# A helical minibinder against the transcriptional regulator SarZ

The target, HTH-type transcriptional regulator SarZ from Hyphomicrobiales: MPAPIIPADPDELAAQIKLDVLICFAAYSASHAFSRFYRPMLDKLGLTYPQFIVLMVLWEKGKTTMKALTSELMLDSNTLTPLLKKLEAAGLVERSRNKDDERVLDVAPTAKAMALKPDGQKASLALALATGESLEGVLELQQRLTRARDNIEKALEA

The starting binder, 88 residues long: PTLKEELKMLDEIAKEKEKMQKIAFMELYVKVQAVIKEAKEHPEKHPPEDVEATIQGKIDEFDAFSKAVDAIKWKVEQRKGKVEEMMQ

Predicted starting complex, target first:
């Protein structure tokens, strides 16, 4: 049987849009899946998921500033400070006042934290494999999510 | 080179080394995914223990490379700190 010829009616097409086109719900549930995936590995390492996210940035950047971390993680300092204090107490982070400007707080991973980097990278590999995406697919997802995030942040500044 | 020019060169070295690590990780992902795909398509040719050993070998090569790059990045950061002191 031939398919009927149906003109594209914008109102009819809009009525057929499903909840699965809502990017906010998809992003929300995907974040929960990532957290659940990492849980067993993080429990063995004695880390929470937010602590792991902070460490991933520090493994990449090395010594950085509190301001750079808040910007990178999209977290305010009230949220980030308790995380860093717990990481510092665990011997994973060093915090110090910048020698040239004491208003600047430097944050650096310790040798103990750097020793965990291979475990973190193995976990990141395992997550990427679990998505079932090709490398191109993973990169496209990252780029599109990052672009959408940046555009939303720009709109909030208006 | 001037101290300002040295800082710029050190910044560029650090950025290039970070890029190298990211590329190496992406290559690891592709290689491991290919190993898994081949093993799934031809399981009789690829015993699970051989697949695991192959994957672990690729991870070990990446870890060694990544560690060597981290050592260079650390040296760059130490030199940047000294240059910044000299500019004070």
């Amino acid at each position: 049987m031939p398919a009927p010829i149906i003109p594209a009616d914008p109102d009819e097409l809009a009525a057929q849009i499903k909840l699965d086109v809502l990017i906010c719900f998809a992003a929300y549930s995907a974040s929960h899946a990532f957290s659940r995936f990492y849980r067993p590995m993080l429990d063995k390492l004695g880390l929470t998921y937010p602590q792991f996210i902070v460490l991933m940035v520090l493994w990449e950047k090395g010594k950085t500033t509190m301001k750079a971390l808040t910007s990178e993680l999209m977290l305010d300092s009230n949220t980030l400070t308790p995380l860093l204090k717990k990481l510092e107490a665990a011997g994973l982070v060093e915090r110090s006042r910048n020698k040239d400007d004491e208003r600047v707080l430097d944050v650096a991973p310790t040798a103990k934290a750097m020793a965990l980097k291979p475990d973190g990278q193995k976990a990141s590999l395992a997550l990427a494999l679990a998505t079932g995406e090709s490398l191109e697919g993973v990169l496209e997802l990252q780029q599109r999510l990052t672009r959408a995030r940046d555009n939303i942040e720009k709109a909030l500044e208006a | 080179p001037t101290l300002k020019e040295e800082l710029k060169m050190l910044d560029e070295i650090a950025k290039e080394k970070e890029k190298m690590q990211k590329i190496a990780f992406m290559e690891l992902y592709v290689k491991v995914q290919a190993v898994i795909k081949e093993a799934k398509e031809h399981p009789e040719k690829h015993p699970p223990e051989d697949v695991e050993a192959t994957i672990q070998g690729k991870i070990d090569e990446f870890d060694a490379f990544s560690k060597a790059v981290d050592a260079i990045k650390w040296k760059v950061e130490q030199r940047k700190g000294k240059v910044e002191e000299m500019m004070q």

The binder laid two helices against a site that was partly oily and partly charged. Helix 1 covered a hydrophobic patch formed by target L125, A128, L129, L135 and L139, and also reached target E60. Helix 2 ran past target K117 and Q121.

Every structure and binding effect described here was computed, not measured. In each round, one or more swaps were made in the template, meaning the best design so far, and the variant was compared with it.

## The hydrophobic patch and the binder's tail

In round 1, the binder was altered by Y29F, and its predicted grip on the target tightened. On helix 1, the tyrosine had rested against target L125, A128, L129 and L135 while hydrogen bonding to the backbone of A128 and E133. Phenylalanine gave up those bonds, kept the packing and also reached target S134 and V138. The ring therefore seemed to matter more than its hydroxyl. F29 entered the template.

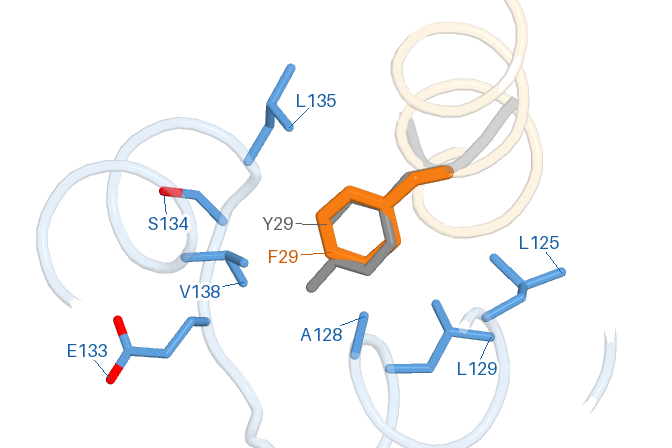
Y29F among target L125, A128, L129, E133, S134, L135 and V138, with the old side chain gray, the new one orange and target residues blue. The close-ups each come from a single predicted structure, whose polar contacts are dashed; the text follows the consensus of the predictions, so the two can differ.

Under F29V, in round 2, the interface was predicted to become much weaker. Phenylalanine had stretched across the target patch from L125 to V138, whereas the valine variant could not be placed reliably on the target. Valine is hydrophobic too, but its short, beta-branched side chain probably could not fill the space of a ring, and it is less suited to a helix.

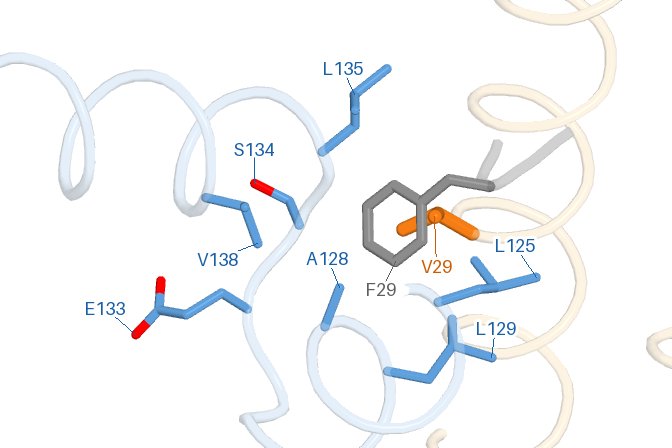
F29V with target L125, A128, L129, E133, S134, L135 and V138.

What E85K did to predicted binding in round 3 was leave it about as it was. Near the end of helix 2, a salt bridge with target K99 gave way to a meeting of positive charges. That this cost so little suggested a peripheral pair, perhaps screened by water. The template kept E85.

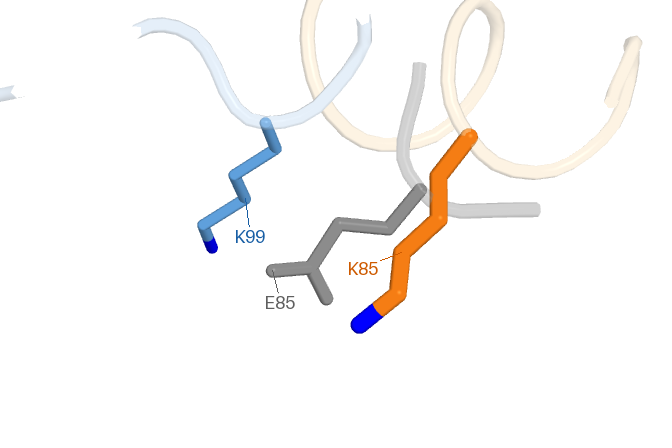
E85K beside target K99.

Computed affinity following K22R, F29I and S66L, in round 4, turned out far lower. In the template, K22 had formed a salt bridge with target E60, F29 had filled the hydrophobic patch, and S66 had grazed target K117 and Q121. No trustworthy arrangement emerged for the variant. Trading the ring for another beta-branched residue was a likely cause, given round 2, but the swaps were not separated. All were dropped.

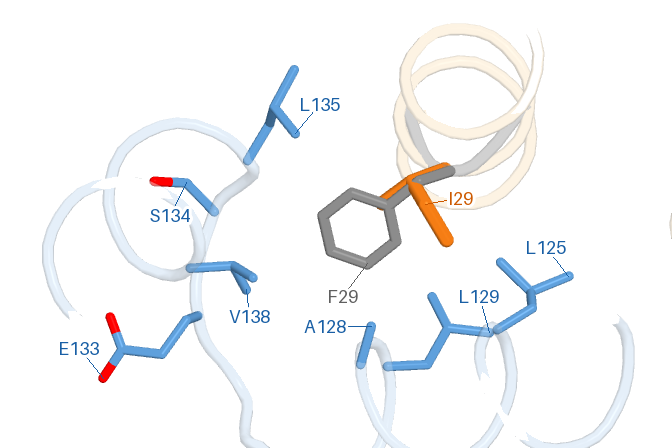
F29I, with the variant laid onto the earlier design's pose, among target L125, A128, L129, E133, S134, L135 and V138.

## The rim around target E60 and K117

In round 5, the modeled complex suggested that E77W bound far more tightly than the template. The glutamate on helix 2 had only brushed target K63, but tryptophan lay against target K61, G62 and M114. A broad indole can cover a lysine's hydrocarbon stem, a glycine's exposed backbone and a methionine, which plausibly explained the gain.

Elsewhere, binder Q21 and S66 gained hydrogen bonds to target K117 and Q121 respectively, and binder K67 settled against target P118. Binder K22 lost its packing against target E60, binder K73 its bond to that residue's backbone, and binder Q88 its bond to target D100. W77 was carried forward.

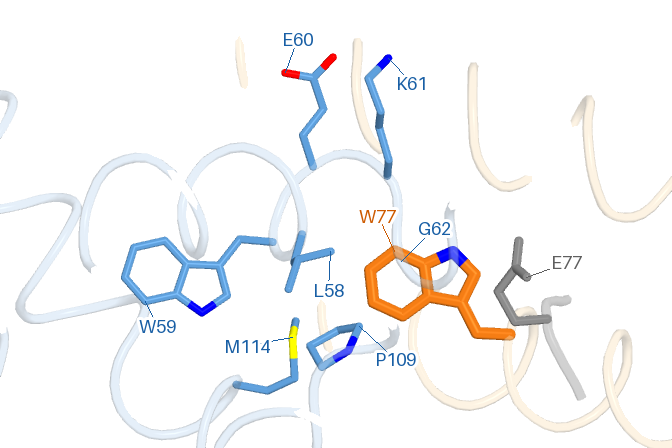
E77W with target L58, W59, E60, K61, G62, P109 and M114.

Round 6 altered the binder by E18K, and its modeled grip loosened. On helix 1, the glutamate had sat against the like-charged target E60, while lysine kept the packing and made a salt bridge. That looked favorable locally, but binder Q21, D63 and K67 lost their respective contacts with target K117, K122 and P118. Those losses may have outweighed the new pair, and E18 stayed.

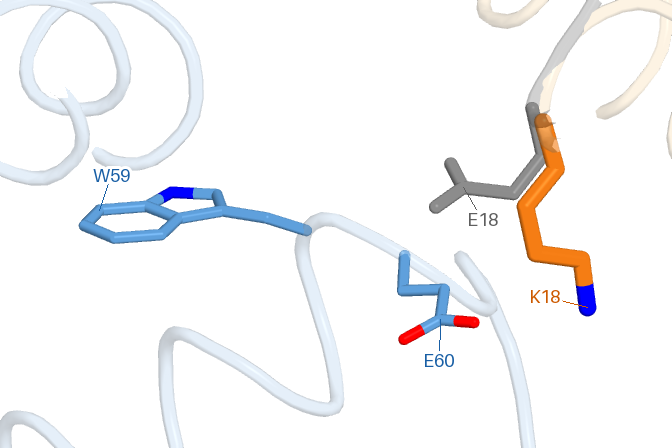
E18K beside target W59 and E60.

With Q21D, in round 7, the computed interface became neither clearly stronger nor weaker. The helix 1 glutamine had hydrogen bonded to target K117. Aspartate formed a salt bridge with that lysine and a hydrogen bond to target Q121. The cost of drawing water away from a charge may have offset these contacts. The template retained Q21.

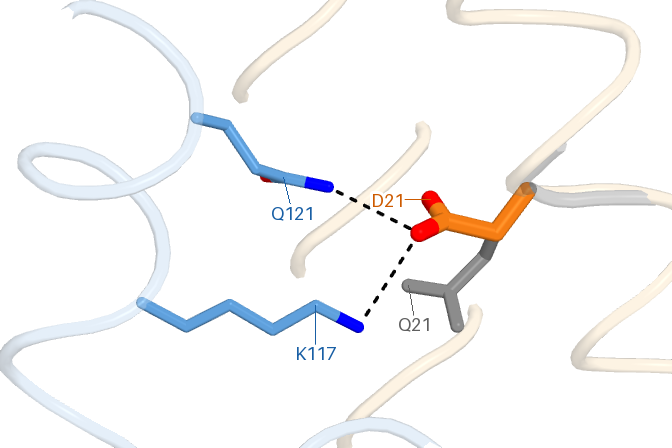
Q21D with target K117 and Q121.

Made alone in round 8, K22R left predicted binding essentially as it was. The lysine's salt bridge with target E60 disappeared, and arginine made only glancing contact there. The bridge thus appeared dispensable in this template, which also made K22R a less likely cause of the loss in round 4. K22 was kept.

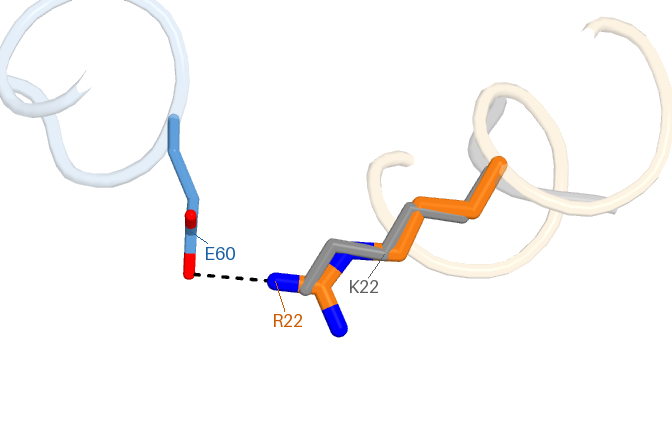
K22R beside target E60.

Predicted affinity following E18N, I36Q and D63Q, in round 9, turned out higher. Binder N18 still lay against target E60, but replaced the charge repulsion with a hydrogen bond to its backbone. Binder Q36 largely surrendered the isoleucine's packing against target L129. On helix 2, Q63 exchanged the aspartate's salt bridge with target K122 for packing and a backbone hydrogen bond at target P118.

Binder F25 also drew away from target Q121, and binder K67 from target P118. Neutral amides may have suited the rim better than acids, although no single swap could be credited. All three joined the template.

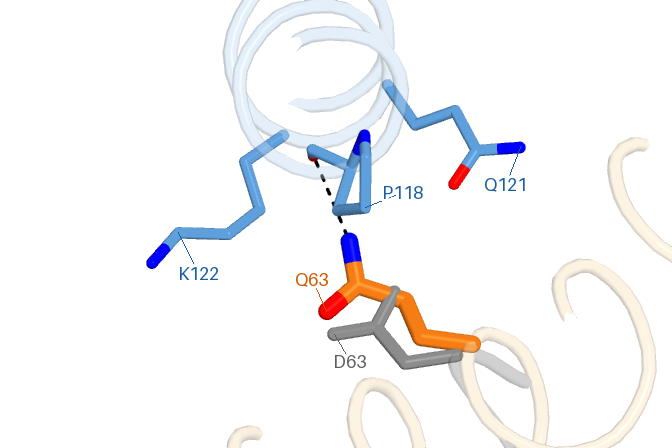
D63Q with target P118, Q121 and K122.

## The hydrophobic patch and its polar surroundings

In round 10, the modeled complex suggested that F29Y made little difference to binding. The restored tyrosine regained its hydrogen bonds to the backbone of target A128 and E133 and kept most of the packing, including the contact with target V138 that it had lacked at the start. Phenylalanine's earlier advantage thus seemed to depend on the surrounding design. F29 remained.

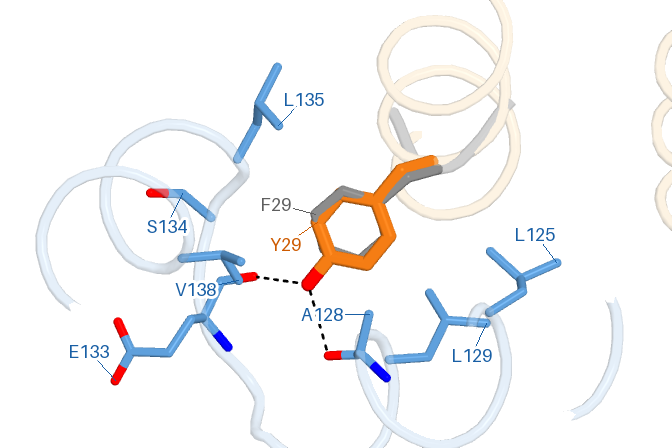
F29Y among target L125, A128, L129, E133, S134, L135 and V138.

In round 11, the binder was altered by V32M, Q33V and D70E, and its predicted hold loosened greatly. Binder M32 reached target L125 as well as L129, but V33 could not keep the glutamine's bond to the backbone of target E133. On helix 2, E70 preserved the salt bridge with target K117 while losing the packing against M114.

Binder N18 also lost its contacts with target E60, and binder M26 parted from target L139. The longer side chains may have shifted the helices, but the responsible swap remained unknown. None was retained.

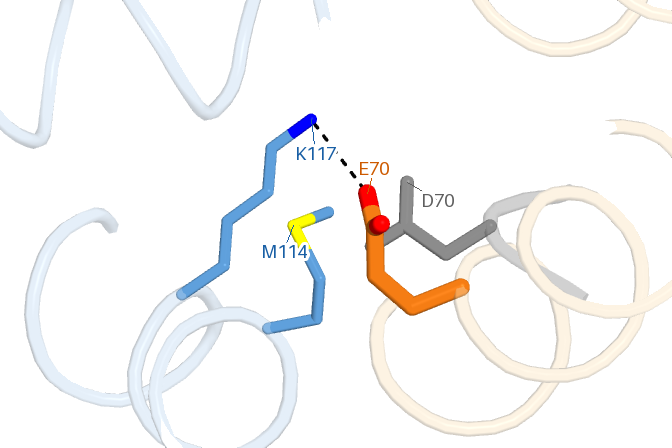
D70E with target M114 and K117.

Under Q33L, K73T and Q88K, in round 12, the interface was expected to stay about as strong. Binder L33 replaced the bond to target E133 with packing against L129 and S134. Binder T73 lost the lysine's bond to the backbone of target W59, but also escaped the like charge of target K117. The terminal K88 put a positive charge near target K99, which glutamine had scarcely met.

Binder N18 exchanged its backbone bond for another hydrogen bond to target E60, and binder E85 leaned on target K99. Binder Q21 lost its bond to target K117, and binder D70 its packing against target M114. Gains and losses may have cancelled, and the template stood.

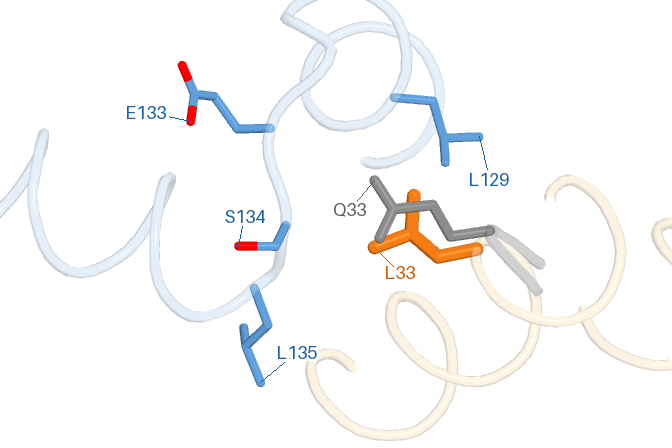
Q33L with target L129, E133, S134 and L135.

What N18H, M26Y and D70S did to computed binding in round 13 was weaken it. Binder H18 stayed against target E60 without the backbone bond, and binder Y26 covered target L135 and L139 as methionine had. Binder S70 hardly reached target M114 and K117, forfeiting both packing and the salt bridge. Binder K22 also lost its bridge to target E60. As in round 11, contacts at binder positions 18 and 70 suffered together, which implicated them without isolating either. The swaps were discarded.

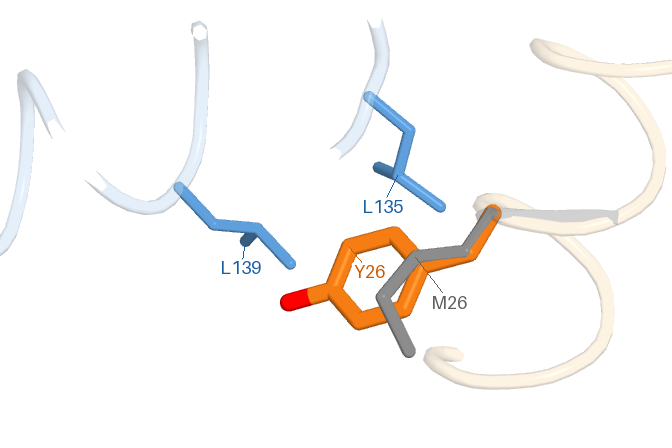
M26Y beside target L135 and L139.

Modeled affinity following K17L, Q33A and P47D, in round 14, turned out roughly unchanged. Binder positions 17, on helix 1, and 47, in a loop, had no lasting contact with the target before or after. Binder A33 lost the bond to target E133 and merely skimmed L129. Together with round 12, this suggested that the bond was not essential. The template was left alone.

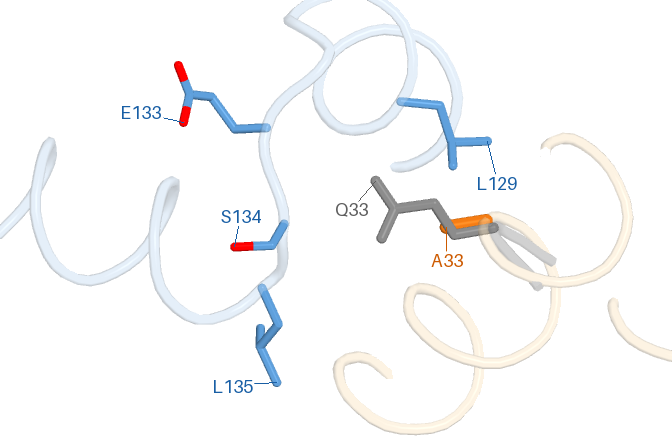
Q33A with target L129, E133, S134 and L135.

In round 15, the modeled complex suggested that Q88N did not appreciably change binding. The glutamine had hovered at the edge of target K99 and D100, whereas asparagine hydrogen bonded to D100. A bond at the chain's end may have gained too little to repay the loss of mobility. The swap was not adopted.

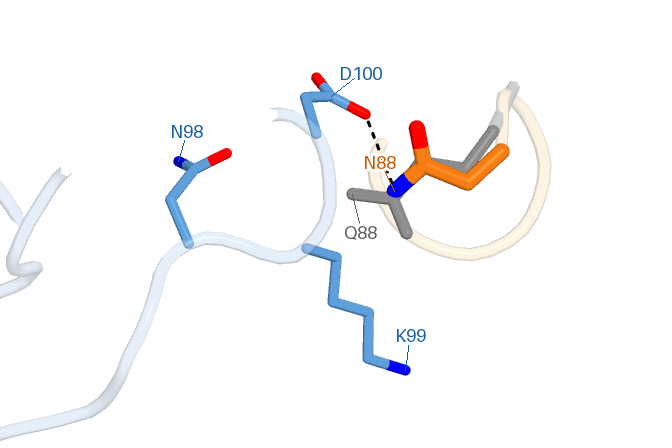
Q88N near target N98, K99 and D100.

## The interface as a whole

The best design came from round 9. It carried E18N, Y29F, I36Q, D63Q and E77W, had a confidently modeled interface, and was predicted to bind far better than the starting binder.

Its sequence: PTLKEELKMLDEIAKEKNKMQKIAFMELFVKVQAVQKEAKEHPEKHPPEDVEATIQGKIDEFQAFSKAVDAIKWKVWQRKGKVEEMMQ

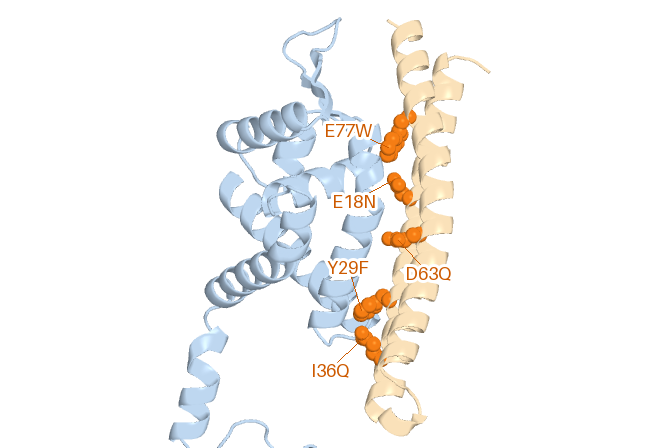
The whole final complex, with the target pale blue, the binder pale orange and the side chains that differ from the start as orange spheres.

The predictions favored an aromatic anchor on each binder helix. Position 29 called for phenylalanine, or tyrosine in the later template, on the patch around target L125, L129 and L135, surrounded by binder F25, M26, L28, V30 and V32. Position 77 favored tryptophan against target K61, G62 and M114, with binder W74 packed nearby.

Along the rim, the favored binder placed neutral N18 and Q63 against the target backbone at E60 and P118, and its short, acidic D70 against target M114 and K117, though these preferences rested on combined swaps. Binder positions 21, 22, 33, 85 and 88 each tolerated some change. The predictions argued against beta-branched residues at binder position 29, against lysine at 18, and against combinations that disturbed the contacts of both 18 and 70. A new salt bridge or hydrogen bond was not by itself enough to improve predicted binding.